The target is a bacterial helix-turn-helix domain-containing protein.

Target sequence: MTAEKLYTQEEAATLLSIAPKTLGDWLRSGKIVGTKIGRKWMITETDLEDFIKKGRVIRQEEPKEEGHGK

Starting nanobody, numbered sequentially like the target: QVQLVESVGGLVQPGDSLRLSCAASGPNFSKYNIAWFRQVPGKEREFVSHIFPKGLAVYADSVEGRFTISRDSAKRTVYLQMNTLAPEDTAAYYCAALRGFRGPVEDESVYDSWGQGTLVTVSS

Folding the sequences together gives this model.
Amino acid sequence: MTAEKLYTQEEAATLLSIAPKTLGDWLRSGKIVGTKIGRKWMITETDLEDFIKKGRVIRQEEPKEEGHGK
Amino acid sequence: QVQLVESVGGLVQPGDSLRLSCAASGPNFSKYNIAWFRQVPGKEREFVSHIFPKGLAVYADSVEGRFTISRDSAKRTVYLQMNTLAPEDTAAYYCAALRGFRGPVEDESVYDSWGQGTLVTVSS
């Protein structure tokens, strides 16, 4: 197989037009798949494309049922 | 408040090419993600392609290699070049806009605005 491109957190954030801090939060929460090498996150081209197309939600958002209880 | 208008589609033969455009009106075109979806009557809308503000593009597997999405900031327009068309590409094509990346681009529910659609027919 060919070598796969790796993106840094900053490079991926630029491609997605989001703040690097936002992508960092997603990496730490597992919302996007990445590999931490030392202090830096790296994201494969395949994992970036999968996230873009399908998303990956590892955790639920907090349910807020204000006024819905009963 | 962005409004989207697709170009007129058409009737073409198998193997032909066709280029659709999606013109955006309103401010901040440079901030919008634009996508194409298509729908065959009786089926759910199907993702076709998506382009980020900086030009990154992704495609559904069924069209990869045949379709190309691009954008022109001066004309505030996104294009879908469709090559090697086949009867299974017959559908109503819709462009959609998303300001800011907020979720999976194949999920039609993440998009804020939609065009009215344009029919592309590839004869069988």

All structures and binding changes here are computed predictions, not experimental observations.

## Round 1: P104N, E106W

In the binder's CDR3, P104 rests on target K54 and G55. Binder E106 touches target K53 and K54, making a backbone hydrogen bond with the first and a salt bridge with the second. If P104N and E106W are applied, binding is predicted to drop sharply.

No reliable pose emerges. Losing proline's rigidity or adding tryptophan's bulk could be responsible.

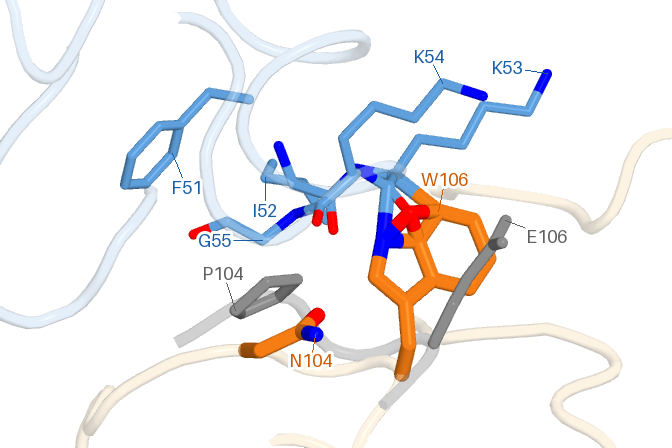
P104N and E106W near target K53, K54 and G55, with old side chains gray, new ones orange and target residues blue. Throughout, dashed lines are the polar contacts of just the one model drawn; the text counts only contacts that most of the models share.

## Round 2: F52H, F101L

Binder F52, in CDR2, lies against target L16 and I52, while binder F101, in CDR3, touches both plus W26 and F51. For the F52H/F101L variant, predicted affinity falls far below the starting design's.

The complex cannot be placed confidently. Histidine is more polar than phenylalanine and leucine is smaller, so both probably cover this hydrophobic patch less well.

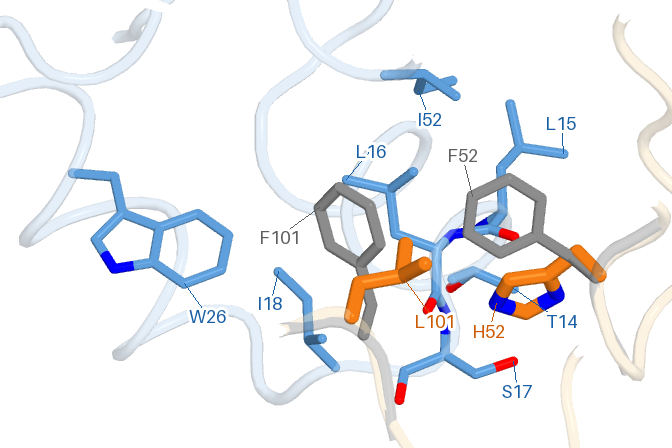
F52H and F101L near target L16, W26 and I52.

## Round 3: E106I, E108P

Binder E106 holds the salt bridge to target K54, whereas its CDR3 neighbor E108 has no lasting target contact. With E106I and E108P, predicted binding improves, and both edits are kept.

Binder I106 only packs against target K53, and P108 makes no steady contact. Binder V58 gains target E49, while binder P53 leaves target S17. The salt bridge is evidently dispensable. Isoleucine may suit lysine's hydrocarbon stem, or proline may stiffen the loop.

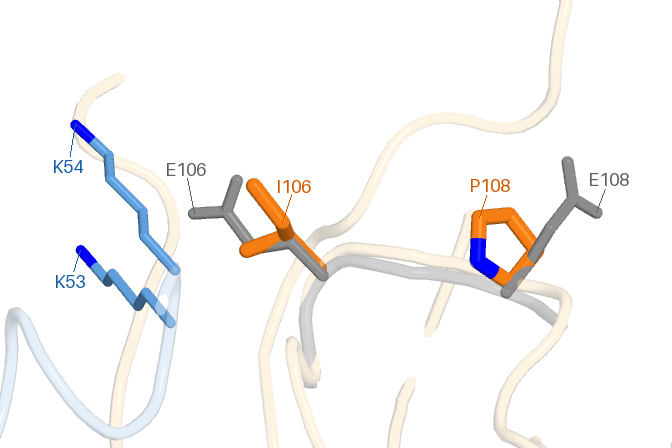
E106I and E108P with target K53 and K54.

## Round 4: Y59A, P104L

Binder Y59, in CDR2, hydrogen-bonds through its backbone to target K53, and binder P104 sits by target K54. If Y59A and P104L are introduced, binding is expected to go down steeply.

There is no trustworthy pose. Alanine can make the same backbone bond, so the cause may be lost support for the binder's loops, from either ring.

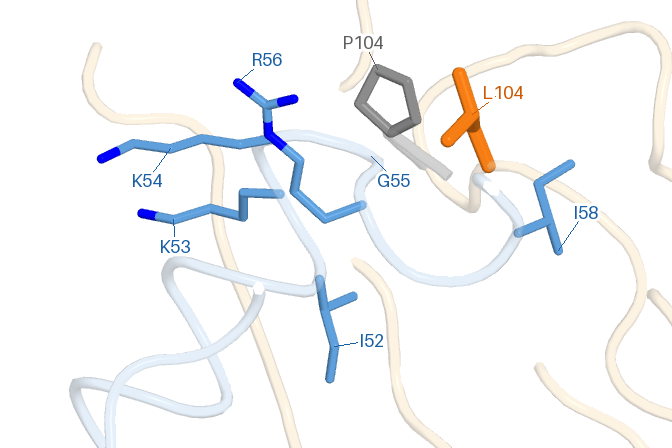
P104L near target K53, K54 and G55.

## Round 5: G100Y, R102H

In the binder's CDR3, G100 grazes target E62 and R102 leans on target R59. For the G100Y/R102H variant, predicted affinity rises above the best design so far, and both edits carry forward.

Neither new residue touches the target steadily. Binder P53 regains target S17, and binder V58 loses target E49. These contacts do not explain the gain, though separating two arginines or restricting a flexible loop might help.

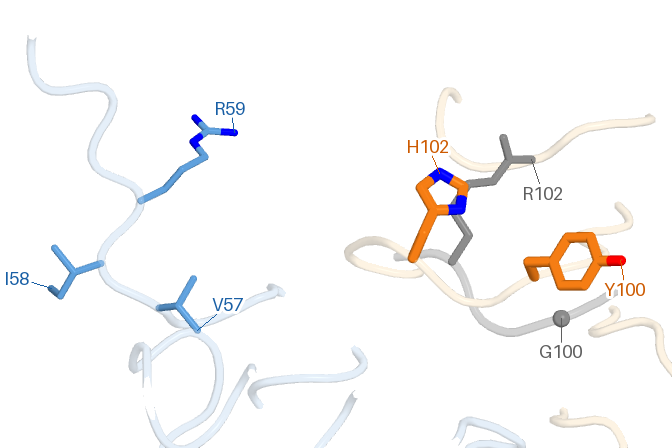
G100Y and R102H near target V57, I58 and R59.

## Round 6: L56M, G103N, I106L

Binder L56, in CDR2, touches target L15, and binder G103 skims target I52. Binder I106 packs on target K53, by now with the backbone bond restored. With L56M, G103N and I106L, modelled binding deteriorates, so the edits are dropped.

Binder M56 still touches target L15, and binder L106 keeps only the packing. Binder N103 hydrogen-bonds to the backbone of target F51, G55 and V57. Extra bonds need not pay: replacing glycine may strain the loop, and buried polar groups must shed water.

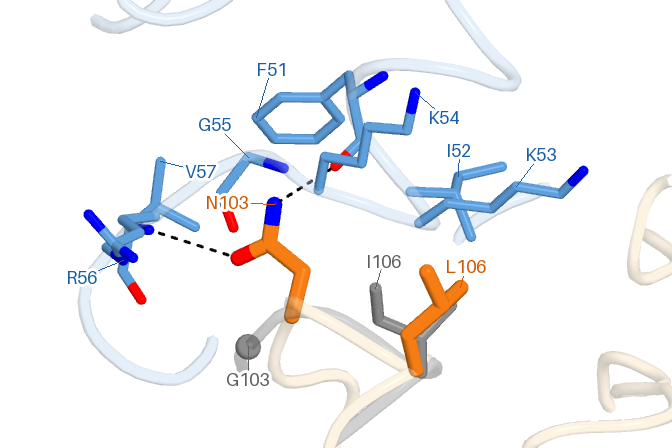
G103N and I106L near target F51, K53, G55 and V57.

## Round 7: L56Y, Y59F, I106L

Binder L56 contacts target L15, while binder Y59 and I106 both make backbone bonds to target K53. If L56Y, Y59F and I106L are applied, binding is predicted to go up. This becomes the best design so far.

Binder Y56 covers target L15 and I52 and hydrogen-bonds to E49, which binder V58 also touches again. Both backbone bonds survive. Tyrosine plausibly suits this spot, with a ring for the hydrophobic residues and a hydroxyl for the acid, although no edit is isolated.

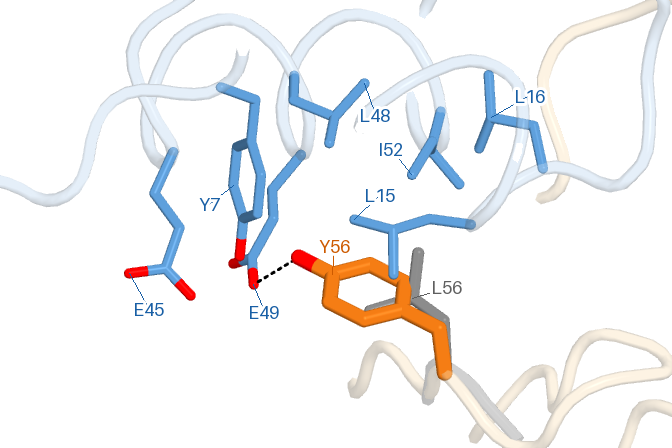
L56Y near target L15, E49 and I52.

## Round 8: P53L, V105G

Binder P53, in CDR2, rests on target S17. Binder V105, in CDR3, packs against target I52 and K53 and bonds to both, backbone to backbone. For the P53L/V105G variant, computed affinity falls far below the best design so far.

The pose shifts. Binder L53 still meets target S17, but binder G105 keeps only the bond to target I52. Despite new packing by binder P104 and L106, glycine probably leaves a gap and loosens the backbone pairing.

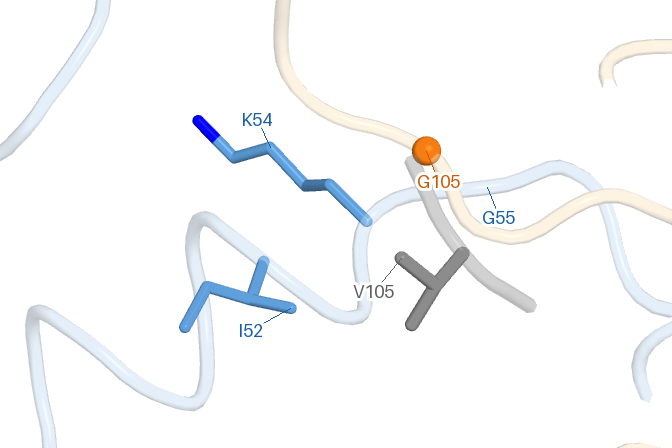
V105G near target I52, K54 and G55.

## Round 9: F52L, K54N

In the binder's CDR2, F52 covers target L16 and I52, and the binder's own K54 brushes target T14 and S17. With F52L and K54N, predicted binding deteriorates greatly.

Binder L52 keeps both partners and adds target L15, whose backbone bonds to binder N54. Binder P53 loses target S17. The contacts hardly explain so large a loss; perhaps leucine fills the space less snugly than a flat ring.

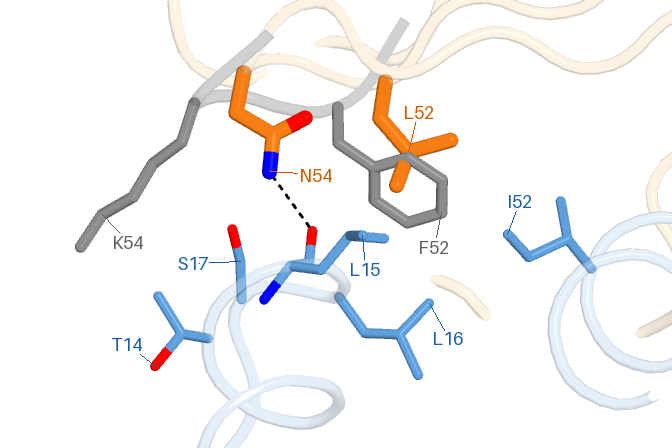
F52L and K54N near target L15, L16, S17 and I52.

## Round 10: F101V, G103E, P104V

Binder F101 sits in the target's hydrophobic patch, binder G103 just reaches target I52, and binder P104 touches target K54. If F101V, G103E and P104V are made, binding is expected to plunge.

No convincing pose remains. Valine probably underfills the patch, glutamate brings charge beside it, and the loop loses two residues with distinctive backbone preferences.

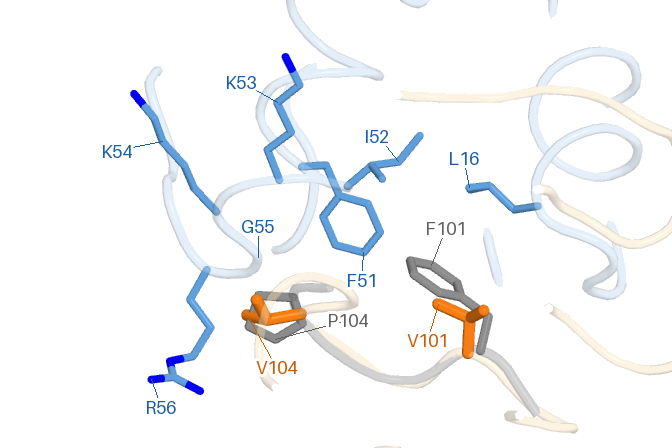
F101V and P104V near target L16, F51, I52 and K54.

## Round 11: Y56N, F59W

Binder Y56 spans target L15, I52 and E49, and binder F59 makes its backbone bond to target K53. For the Y56N/F59W variant, predicted affinity falls steeply.

Binder W59 keeps that bond. Binder N56 touches target L15 and bonds to its backbone, but no longer reaches I52 or E49, and binder V58 also loses target E49. Asparagine seems too short to do tyrosine's two jobs.

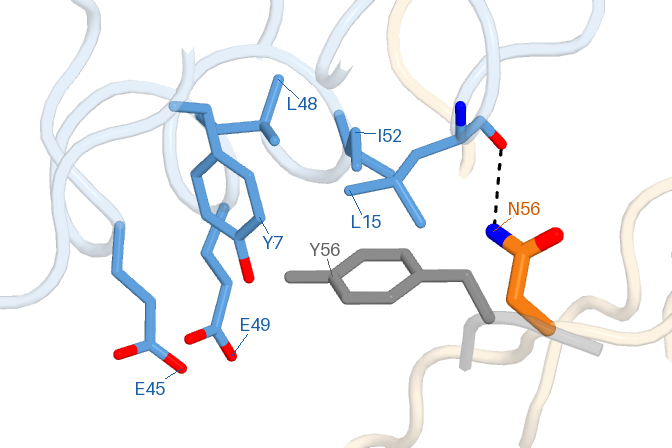
Y56N near target L15, E49 and I52.

## Round 12: Y56W, L106W

Binder Y56 hydrogen-bonds to target E49 beside L15 and I52, while binder L106 lies along target K53. With Y56W and L106W, modelled binding is far weaker than for the best design so far.

The pose is too uncertain to assign contacts. Tryptophan may crowd either site, and it lacks tyrosine's hydroxyl.

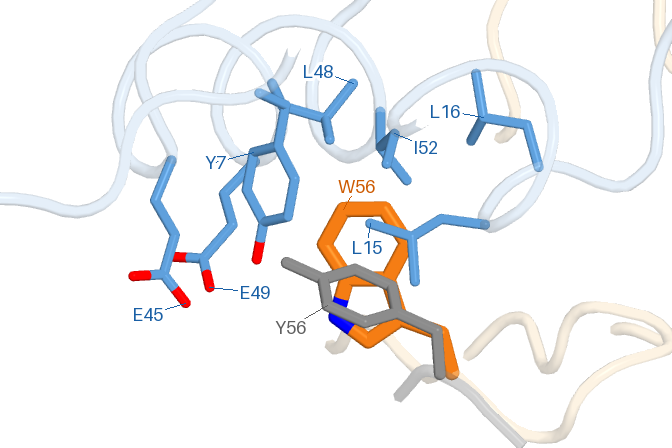
Y56W near target L15, E49 and I52.

## Round 13: P104L, V105A, L106F

Binder P104, V105 and L106 run along target I52, K53 and K54, the last two binder residues pairing with the target backbone. If P104L, V105A and L106F are applied, binding is predicted to go down.

The backbone bonds persist, and binder L104 adds one to target I52. Binder H102 gains target W26 and K31. However, binder A105 stops packing on target K53, and binder F101 loses target F51, suggesting that the loop seats less well.

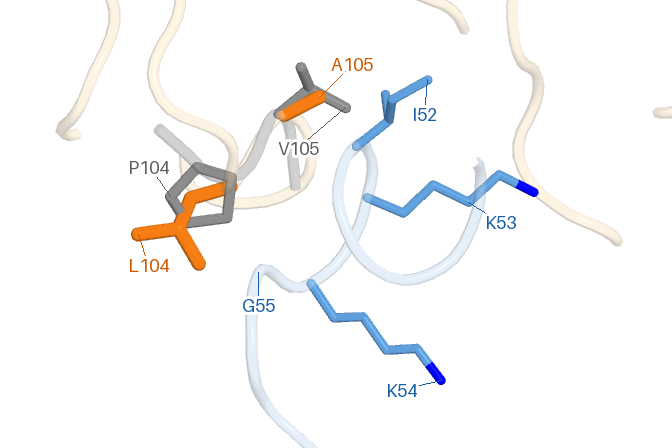
P104L and V105A along target I52, K53, K54 and G55.

## Round 14: F52L, F101W, P104A

Binder F52 and F101 share target L16 and I52, with F101 also reaching W26 and F51. Binder P104 touches target K54. For the F52L/F101W/P104A variant, predicted affinity falls markedly.

Binder L52 loses target I52, and binder W101 loses target W26. New hydrogen bonds, from binder A104 to target I52 and G55 and from binder Y56 to target E45, apparently cannot offset the poorer hydrophobic fit.

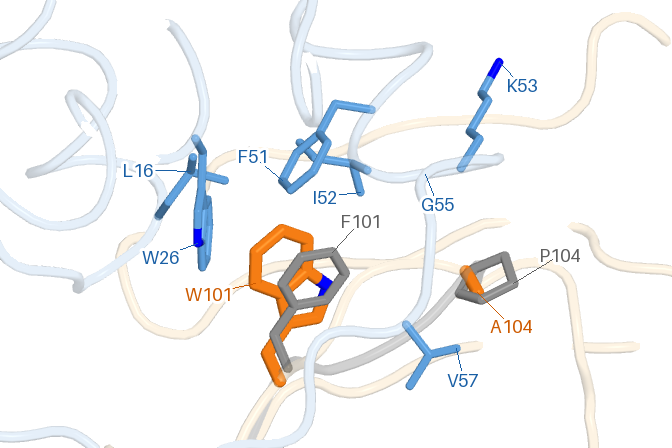
F101W and P104A near target L16, W26, F51 and I52.

## Round 15: F59Y, F101Y

Binder F59 bonds through its backbone to target K53, and binder F101 contacts target L16, W26, F51 and I52. With F59Y and F101Y, computed binding deteriorates.

Binder Y59 keeps its bond, but binder Y101 retains only target L16. A hydroxyl is probably unwelcome in this nonpolar patch, though the restored Y59 may also contribute.

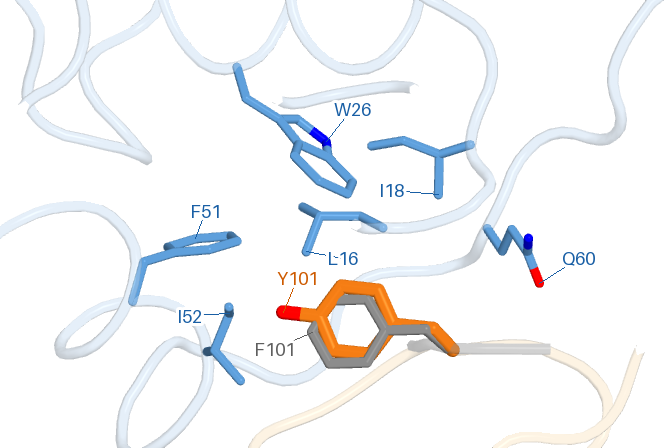
F101Y near target L16, W26, F51 and I52.

## Round 16: P53A, V105F

Binder P53 touches target S17, and binder V105 fits against target I52 and K53. If P53A and V105F are introduced, binding is expected to drop a long way.

No dependable pose is found. Phenylalanine may push the paired backbones apart, while alanine may loosen CDR2.

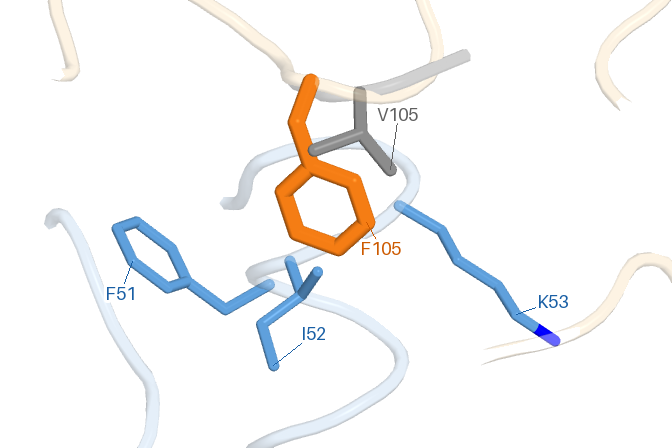
V105F near target F51, I52 and K53.

## Round 17: F59V, F101V, L106Y

Binder F59 and L106 both make backbone bonds to target K53, and binder F101 occupies the hydrophobic patch. For the F59V/F101V/L106Y variant, predicted affinity falls far below the best design so far.

The complex again lacks a confident pose. As in round 10, valine is probably too small at binder position 101, but the other edits could share the blame.

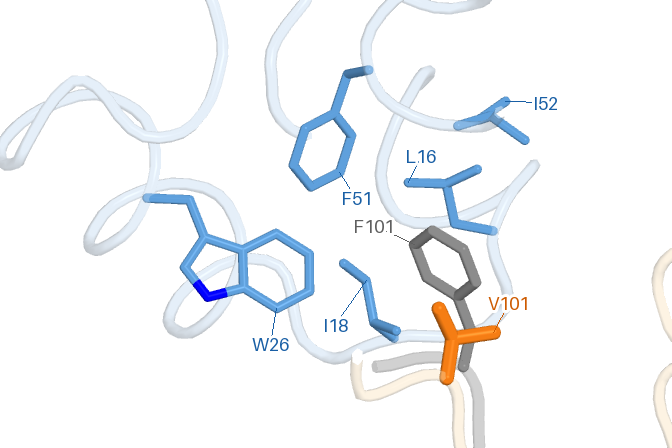
F101V near target L16, W26, F51 and I52.

## What this target wants

The best design overall comes from round 7 and carries L56Y, Y59F, G100Y, R102H, E106L and E108P. It is predicted to bind far better than the start, with moderate confidence in its interface.

Final sequence: QVQLVESVGGLVQPGDSLRLSCAASGPNFSKYNIAWFRQVPGKEREFVSHIFPKGYAVFADSVEGRFTISRDSAKRTVYLQMNTLAPEDTAAYYCAALRYFHGPVLDPSVYDSWGQGTLVTVSS

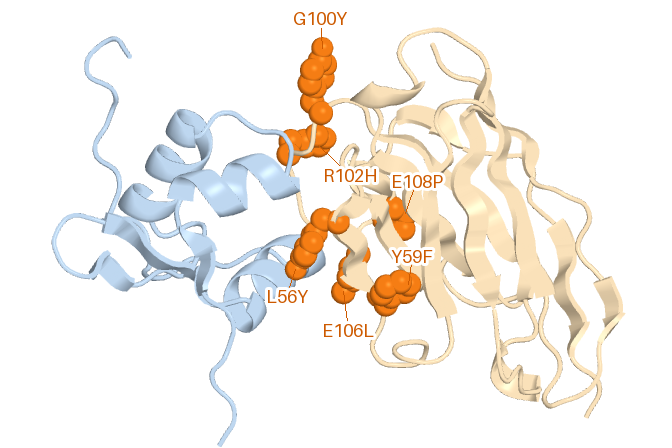
The final complex, with the target pale blue, the binder pale orange and side chains that differ from the start as orange spheres.

Because edits always came in groups, preferences at single positions are inferences. The predictions favor phenylalanine at binder positions 52 and 101, together covering target L16, W26, F51 and I52. They favor tyrosine at binder 56, where one side chain can pack on target L15 and I52 and hydrogen-bond to E49.

Along target I52 to K54, they favor backbone pairing supported by modest nonpolar side chains: binder P104, V105 and leucine or isoleucine at 106. Target K53 is also held by the backbone of binder F59 and a salt bridge from framework D61, which was never edited.

The predictions argue against resizing the two phenylalanines in the hydrophobic patch or making them more polar, placing aromatics at binder 105 or 106, and replacing binder P53, G103 or P104. Above all, they disfavor trading close hydrophobic packing for extra hydrogen bonds.